# Fitting an antibody to the surface of CutA

A tryptophan sat on a strand at the binding site of CutA, the divalent-cation tolerance protein from Aliikangiella. Its company included tyrosines, many acidic side chains and a small hydrophobic patch on neighbouring helices. Facing this surface was an antibody Fv.

Target sequence: MSHSESSDYKLCLTTVDNKSVAKEIALSLVQQKLVACVNVCSNLTSFYQWEGEIVEDREFLLLMKTSSLKIDELSAKLAEVHPYEVPEFIVLPIESGSQEYLDWISRSLE

Starting design: VH: EVQLVESGGGLVQPGGSLRLSCAASGFTVGDRHMVWVRQAPGKGLEWVAFIKHGSSETYYADTMKGRFTISRDNSKNTLYLQMNSLRAEDTAVYYCTREYGRGKDPAVWGQGTLVTVSS VL: DIQMTQSPSSLSASVGDRVTITCSASSSVIVLYWYQQKPGKSPKPWIYRNDNLASGVPSRFSGSGSGTDFTLTISSLQPEDFATYYCQHFNNKSRTFGQGTKVEIK

Folding the sequences together gives this model.
Amino acid sequence: MSHSESSDYKLCLTTVDNKSVAKEIALSLVQQKLVACVNVCSNLTSFYQWEGEIVEDREFLLLMKTSSLKIDELSAKLAEVHPYEVPEFIVLPIESGSQEYLDWISRSLE
Amino acid sequence: EVQLVESGGGLVQPGGSLRLSCAASGFTVGDRHMVWVRQAPGKGLEWVAFIKHGSSETYYADTMKGRFTISRDNSKNTLYLQMNSLRAEDTAVYYCTREYGRGKDPAVWGQGTLVTVSS
Amino acid sequence: DIQMTQSPSSLSASVGDRVTITCSASSSVIVLYWYQQKPGKSPKPWIYRNDNLASGVPSRFSGSGSGTDFTLTISSLQPEDFATYYCQHFNNKSRTFGQGTKVEIK
Repeated sequence: MSHSESSDYKLCLTTVDNKSVAKEIALSLVQQKLVACVNVCSNLTSFYQWEGEIVEDREFLLLMKTSSLKIDELSAKLAEVHPYEVPEFIVLPIESGSQEYLDWISRSLE
Repeated sequence: EVQLVESGGGLVQPGGSLRLSCAASGFTVGDRHMVWVRQAPGKGLEWVAFIKHGSSETYYADTMKGRFTISRDNSKNTLYLQMNSLRAEDTAVYYCTREYGRGKDPAVWGQGTLVTVSS
Repeated sequence: DIQMTQSPSSLSASVGDRVTITCSASSSVIVLYWYQQKPGKSPKPWIYRNDNLASGVPSRFSGSGSGTDFTLTISSLQPEDFATYYCQHFNNKSRTFGQGTKVEIK
């Protein structure tokens, strides 16, 4: 029964190429209660196609924990503030977690 | 080499219309966010209109109030600004810009085209 | 639209001086850009995404700040730094510039 409620929780991903921007996005999202927390993972090496070339780049990964109820608003906020023309926004279901932690996510978003 | 070349500026009477063009080379205009920015003589930079990559989604500075229309023609790799109901305060150099991209991909500006609205 | 106010509107300083230009937003912004413009020329990218120097920009330039208050600093002013500097924020809907700060060398 507790695991069926975990489908209400999401792990979301975005990336950006600047530490200051990553930090400010994270702070803004938490302050607006769009996410319960953000982990900022530094020192990613990204490879992708851009303007006909393969680019090697340094980026920061933001791991965002939130509820399904916040996803539309979170997506809209990231589209508003993210500096990329095509920003990453990937939503993964949290299959399960400790009930105390999942409850904390819910309380943080109230 | 990425280049933007504006054209279509000139002298026009108040109330008139003018269409500016921006020919792009070195990239596909439809793949990028594009902006028109103007600068009145001796004044600062003022954004006019913005068109998003890949779509017809457009936005305008509050001061334009429906008089200007940004558009593009991907087959000609060209951005446009249609200006209607022109006023003396629209006198400016109009710049076409491609915004900063991902990574180290810098913003690009054209040389500008002068629009003069005068009787 | 968010309003961007630069301070000062103009300044004069001597070669070697530390110069600070501020940009204040009417509401919080996350991403800020700076441009340099010399008379008769198009603006040039100068600082992108708050604090990254554009290609070819000397290391005496730096960007800082967050929220509503951002600064561009020149640690030791050089004669070639005579220009007008503009801040800009942009988001998915708007691309607002500050009114500019003109830097003159005494």

Numbering runs sequentially along each chain, without antibody conventions. All structures here were modelled, and all binding outcomes were predicted from them rather than measured. Each round altered the parent, meaning the best design so far.

## Round 1

The first substitutions were heavy-chain arginine 102 to serine and light-chain arginine 49 to lysine. Arg102, in CDR-H3, lay against the target's Tyr48, Trp50 and Tyr84 and formed a salt bridge with Glu59. Arg49, in CDR-L2, paired with target Asp17 and touched Asn18 and Pro83.

In silico, the pair lowered affinity sharply. No reliable bound arrangement emerged, so neither substitution could be blamed individually.

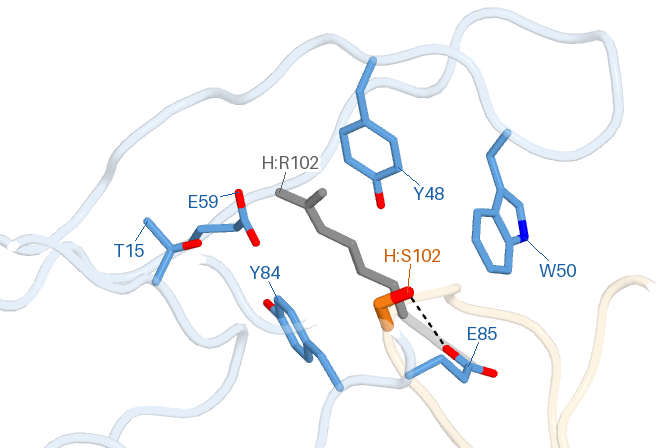
Heavy-chain arginine 102 to serine, with the old side chain gray, the new one orange, and target residues including Tyr48, Trp50, Glu59 and Tyr84 blue. In every panel, a dashed line is a polar contact in that particular model; a bond that most other predictions lack is treated as absent in the text.

## Round 2

Heavy-chain arginine 32 to glutamine altered a CDR-H1 residue that touched the target's Trp50 and made salt bridges with Glu51 and Glu85.

The prediction flagged this variant as probably looser than the parent. Gln32 offered a hydrogen bond to Glu51, and nearby bonds rearranged. A neutral amide was presumably a poor replacement for a positive charge between glutamates.

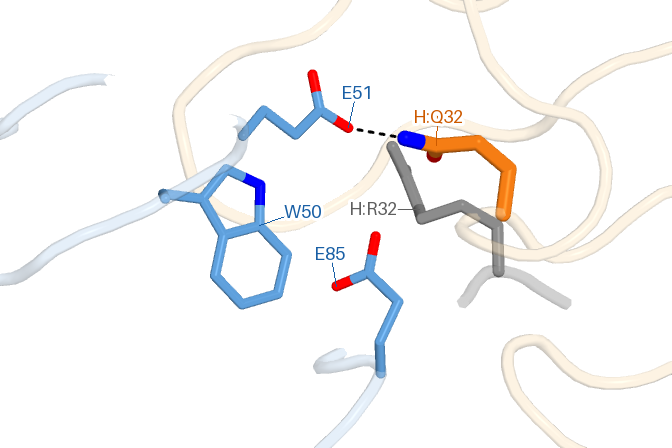
Heavy-chain arginine 32 to glutamine, beside target Trp50, Glu51 and Glu85.

## Round 3

In CDR-H2 came heavy-chain histidine 53 to proline. The histidine rested against the target's Glu85 and hydrogen-bonded to its backbone.

The modelled variant seemed to bind about as strongly as the parent, which was retained. Proline still touched Glu85 without the hydrogen bond, suggesting that this bond was dispensable.

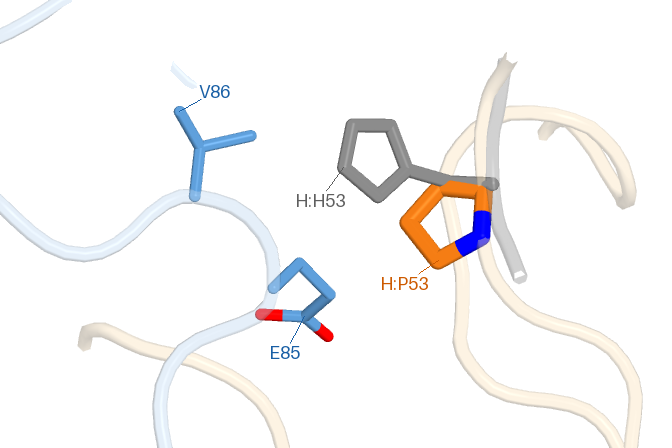
Heavy-chain histidine 53 to proline, near target Glu85 and Val86.

## Round 4

This round combined light-chain asparagine 50 to aspartate with light-chain asparagine 92 to aspartate. Asn50, in CDR-L2, hydrogen-bonded to the target's Ser20. Asn92, in CDR-L3, lay against target Glu80, their backbones sharing a hydrogen bond.

Computed affinity fell steeply, and the complex could not be modelled with confidence. Adding negative charge opposite an acidic surface may have caused repulsion.

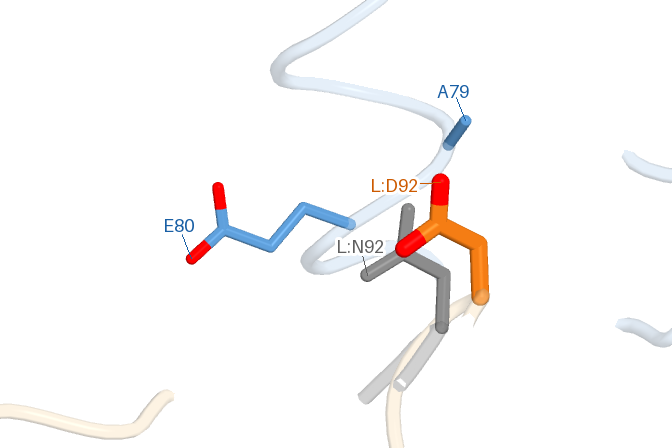
Light-chain asparagine 92 to aspartate, beside target Ala79 and Glu80.

## Round 5

Heavy-chain arginine 102 to tyrosine put a ring where arginine had met the target's aromatic cluster and paired with Glu59.

The variant was probably looser than the parent, according to the prediction. Tyr102 still contacted Tyr48, Trp50 and Tyr84, but a hydrogen bond to Glu59 replaced the salt bridge. The charge likely mattered, since arginine can both neutralize a carboxylate and interact favorably with aromatic faces.

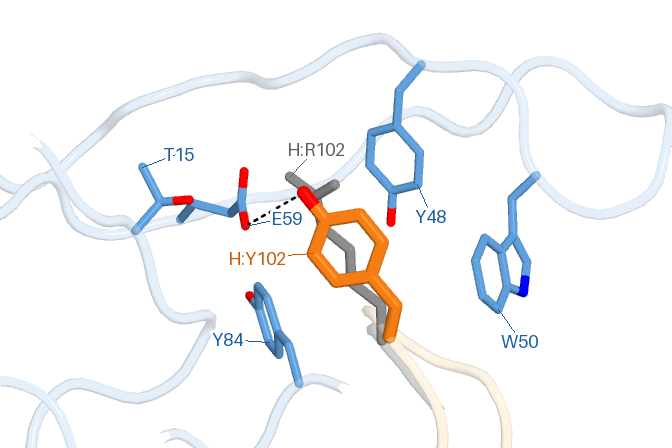
Heavy-chain arginine 102 to tyrosine, among target Tyr48, Trp50, Glu59 and Tyr84.

## Round 6

Next was heavy-chain glycine 101 to phenylalanine, at a CDR-H3 position that only grazed the target's Trp50.

Predicted binding was far weaker than the parent's, with no dependable placement on the target. The ring may have lacked room, or the loop may have needed a backbone shape that glycine adopts easily.

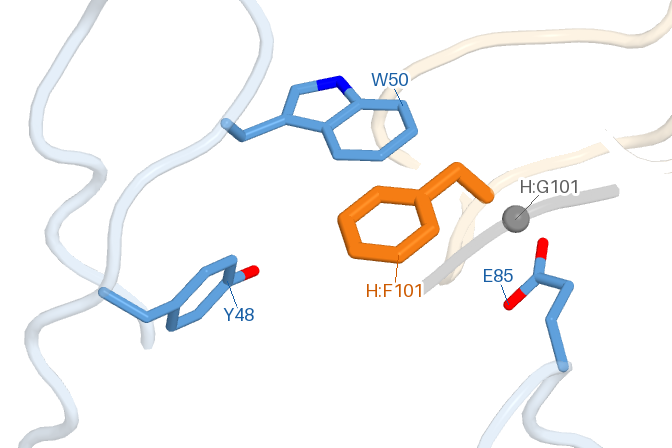
Heavy-chain glycine 101 to phenylalanine, near target Tyr48, Trp50 and Glu85.

## Round 7

Heavy-chain aspartate 105 to leucine changed a CDR-H3 residue that touched and hydrogen-bonded to the target's Trp50 while sitting near the like-charged Glu51.

In silico, affinity was essentially unaltered, and the parent stayed. Leu105 kept contact with Trp50. Losing the hydrogen bond and relieving the repulsion may have roughly cancelled.

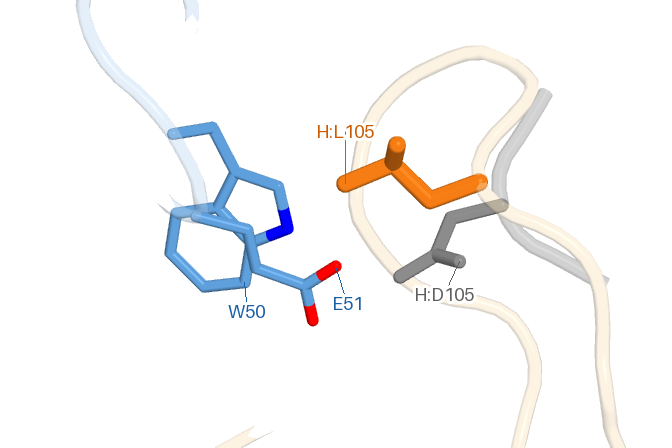
Heavy-chain aspartate 105 to leucine, beside target Trp50 and Glu51.

## Round 8

Heavy-chain aspartate 105 to alanine, next to target Trp50, came with light-chain isoleucine 30 to valine. Ile30, in CDR-L1, nestled against Glu24, Ile25 and Val81 on the target's helices.

The prediction could not separate this variant from the parent, so it was set aside. Val30 kept the same partners, while Ala105 made no lasting contact. A smaller hydrophobic residue apparently sufficed on the helices.

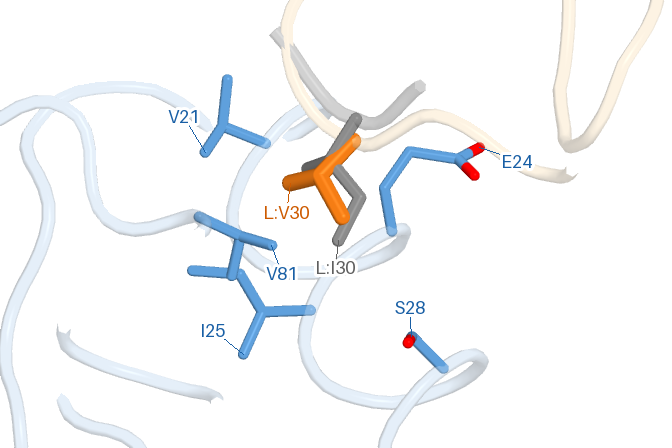
Light-chain isoleucine 30 to valine, facing target Val21, Glu24, Ile25, Ser28 and Val81.

## Round 9

Heavy-chain histidine 33 to asparagine, in CDR-H1, was paired with heavy-chain histidine 53 to proline. Both histidines touched the target's Glu85 and made hydrogen bonds with it.

The modelled variant seemed to bind more strongly and became the parent. Asn33 preserved the backbone hydrogen bond, and both new residues touched Glu85. Proline alone had been neutral, which pointed to Asn33 or the combination, although no added contact explained the gain.

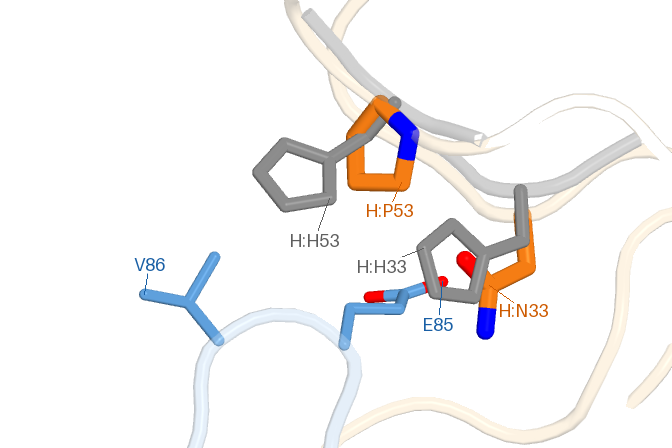
Heavy-chain histidine 33 to asparagine and histidine 53 to proline, near target Glu85 and Val86.

## Round 10

The substitutions were heavy-chain arginine 102 to isoleucine and light-chain aspartate 51 to leucine. Arg102 linked the target's aromatic cluster and Glu59, while Asp51, in CDR-L2, hydrogen-bonded to target Asn18.

Computed affinity dropped. Ile102 still met the aromatics, and Leu51 leaned on Asn18 and Ser20, but the salt bridge and hydrogen bond were gone. Either loss could have been responsible.

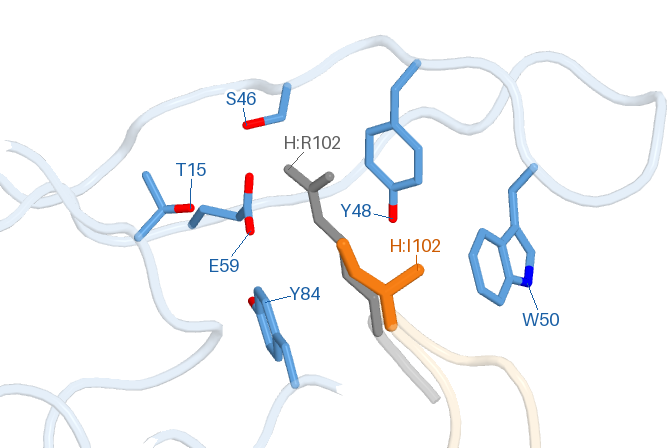
Heavy-chain arginine 102 to isoleucine, among target Tyr48, Trp50, Glu59 and Tyr84.

## Round 11

Heavy-chain arginine 102 to histidine accompanied light-chain asparagine 92 to arginine. Arg102 held its salt bridge to target Glu59, and Asn92 touched target Ala79 and Glu80.

The pair was flagged as probably looser in the prediction. Arg92 reproduced the asparagine's contacts without gaining a salt bridge. His102, likely uncharged, kept the aromatic contacts but lost Glu59, consistent with a need for charge there, though the pairing left this unproven.

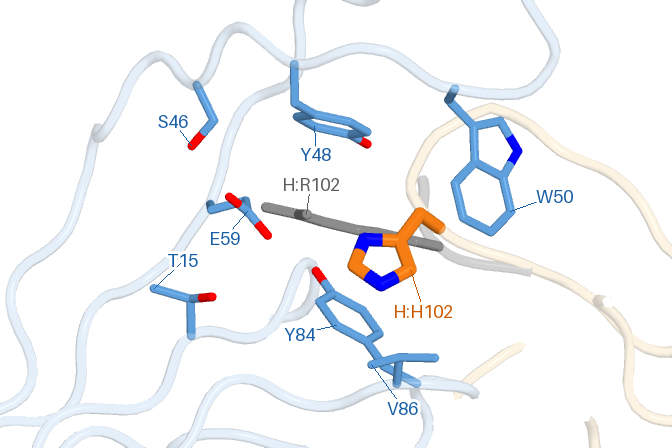
Heavy-chain arginine 102 to histidine, among target Tyr48, Trp50, Glu59 and Tyr84.

## Round 12

Heavy-chain aspartate 105 to serine was tried with light-chain asparagine 91 to leucine. Asp105 hydrogen-bonded to the target's Trp50, and Asn91, in CDR-L3, rested against target Glu80.

Modelled binding seemed about as strong as before, and the parent was kept. Both new side chains only brushed the target, suggesting that neither position contributed much on balance.

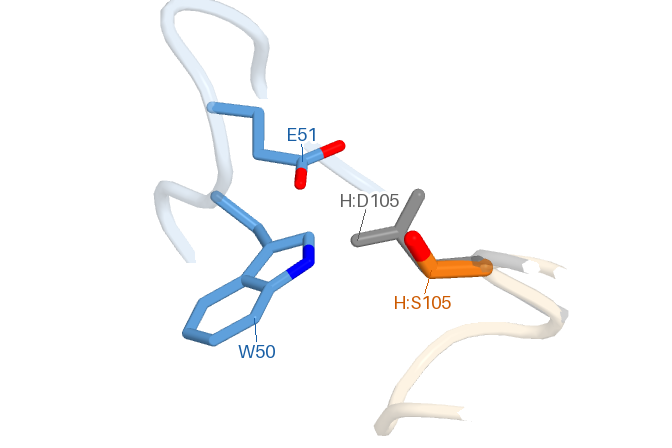
Heavy-chain aspartate 105 to serine, beside target Trp50 and Glu51.

## Round 13

This round joined heavy-chain arginine 32 to asparagine with light-chain asparagine 50 to threonine. Arg32 paired with the target's Glu51 and Glu85, and Asn50 bonded to its Ser20.

In silico, affinity fell a long way. Asn32 managed only a hydrogen bond to Glu51, Thr50 made no stable contact, and heavy-chain Asp31 came close to the like-charged Glu51. Weakening both chains' holds at once may explain the size of the drop.

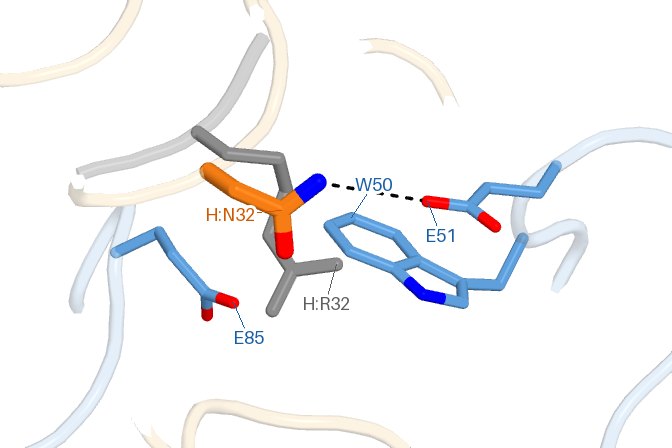
Heavy-chain arginine 32 to asparagine, beside target Trp50, Glu51 and Glu85.

## Round 14

Light-chain asparagine 50 to aspartate was now tested alone, at the position that hydrogen-bonded to target Ser20.

The prediction marked it as probably looser than the parent. Asp50 merely skimmed target Val21, and light-chain Asp51 took over the Ser20 bond. Aspartate lacks asparagine's donor group, and its charge likely suited this acidic neighbourhood poorly.

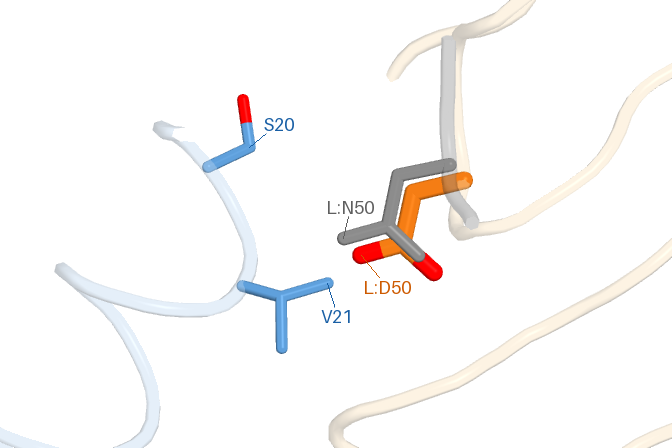
Light-chain asparagine 50 to aspartate, near target Ser20 and Val21.

## Round 15

Light-chain asparagine 52 to serine shortened a CDR-L2 residue that, in this parent, made only glancing contact with the target's Asn18.

The variant seemed to bind more strongly in the model and became the new parent. Ser52 hydrogen-bonded to Asn18, probably because its shorter side chain placed a polar group at a better distance.

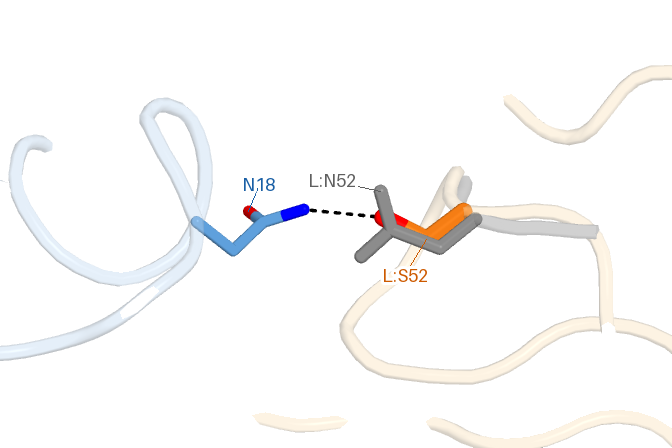
Light-chain asparagine 52 to serine, beside target Asn18.

## Round 16

Light-chain isoleucine 30 to lysine placed a charge where isoleucine had met the target's Glu24, Ile25 and Val81.

Computed affinity declined. Lys30 touched Glu24, Ser28 and Val81, but lost Ile25 and formed no salt bridge. Given that valine had been tolerated, this patch appeared to prefer a compact hydrophobic side chain.

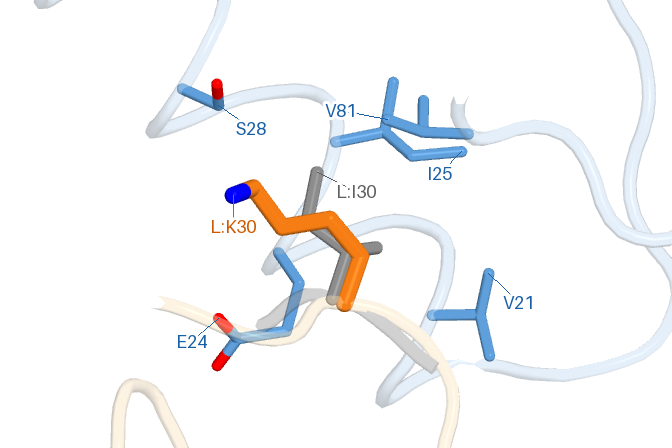
Light-chain isoleucine 30 to lysine, facing target Val21, Glu24, Ile25, Ser28 and Val81.

## Round 17

Heavy-chain glycine 103 to serine was combined with light-chain asparagine 50 to phenylalanine. The backbone of Gly103, in CDR-H3, hydrogen-bonded to target Asp17, and Asn50 bonded to target Ser20.

This variant was predicted to be looser than the parent. Ser103 kept the Asp17 bond and added one to Asp57, while Phe50 covered Ser20, Val21 and Glu24. The extra contacts did not account for the result, though Asn50's hydrogen bond was again missing.

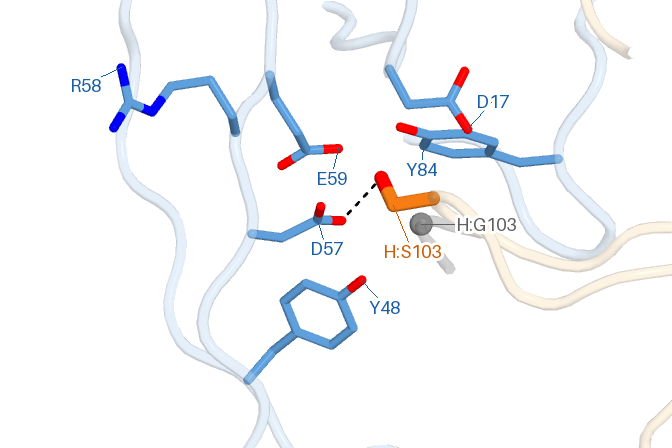
Heavy-chain glycine 103 to serine, near target Asp17, Tyr48, Asp57 and Glu59.

## Round 18

Heavy-chain valine 29 to phenylalanine came with heavy-chain glutamate 99 to aspartate. Val29, in CDR-H1, had no consistent target contact, and Glu99, in CDR-H3, only grazed target Glu85.

Modelled binding seemed stronger, and both substitutions were kept. Neither new residue gained a contact, but their heavy-chain neighbours shifted. Thr28 now hydrogen-bonded to target Glu51, Arg32 lost its salt bridge there, and Gly103 switched from Asp17 to Tyr48. One or both substitutions may have reshaped the loops.

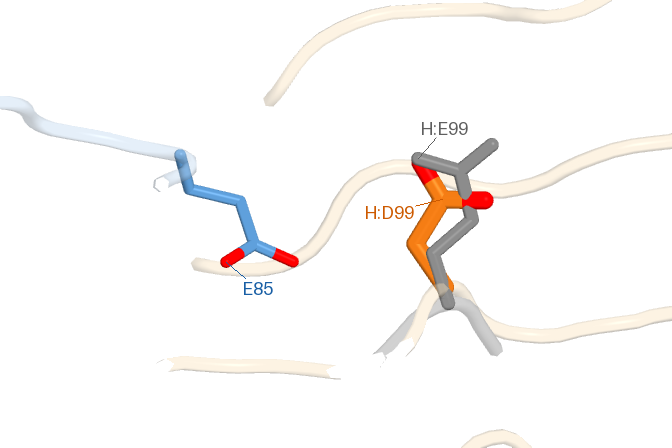
Heavy-chain glutamate 99 to aspartate, near target Glu85.

## The resulting design

The best design carried heavy-chain Phe29, Asn33, Pro53 and Asp99, plus light-chain Ser52. It was predicted to bind far more strongly than the starting design, with a confidently modelled interface.

Final design: VH: EVQLVESGGGLVQPGGSLRLSCAASGFTFGDRNMVWVRQAPGKGLEWVAFIKPGSSETYYADTMKGRFTISRDNSKNTLYLQMNSLRAEDTAVYYCTRDYGRGKDPAVWGQGTLVTVSS VL: DIQMTQSPSSLSASVGDRVTITCSASSSVIVLYWYQQKPGKSPKPWIYRNDSLASGVPSRFSGSGSGTDFTLTISSLQPEDFATYYCQHFNNKSRTFGQGTKVEIK

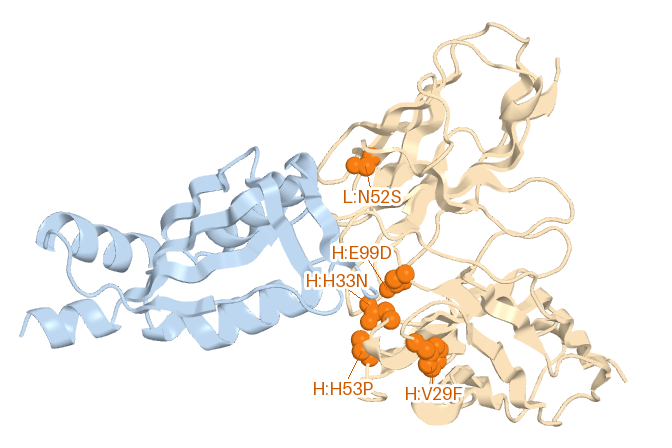
The final complex, with the target pale blue, the binder pale orange and the side chains changed from the start as orange spheres.

## What this target wants from a binder

The predictions favored a long, positive side chain at heavy-chain 102, where arginine lay against the target's Tyr48, Trp50 and Tyr84 while reaching Glu59. They also favored arginine at heavy-chain 32, with Asn33 and Pro53 alongside it around target Glu85. Heavy-chain 105 tolerated varied side chains.

On the light chain, they favored a branched hydrophobic residue at 30 for target Ile25 and Val81, asparagine at 50 for Ser20, and serine at 52 for Asn18. Arg49 paired with target Asp17 and Asn92 held Glu80, although neither was tested alone.

The changes to avoid, by these predictions, were neutralizing either heavy-chain arginine, putting bulk at heavy-chain Gly101, adding acid at light-chain 50, and placing lysine on the hydrophobic helical patch.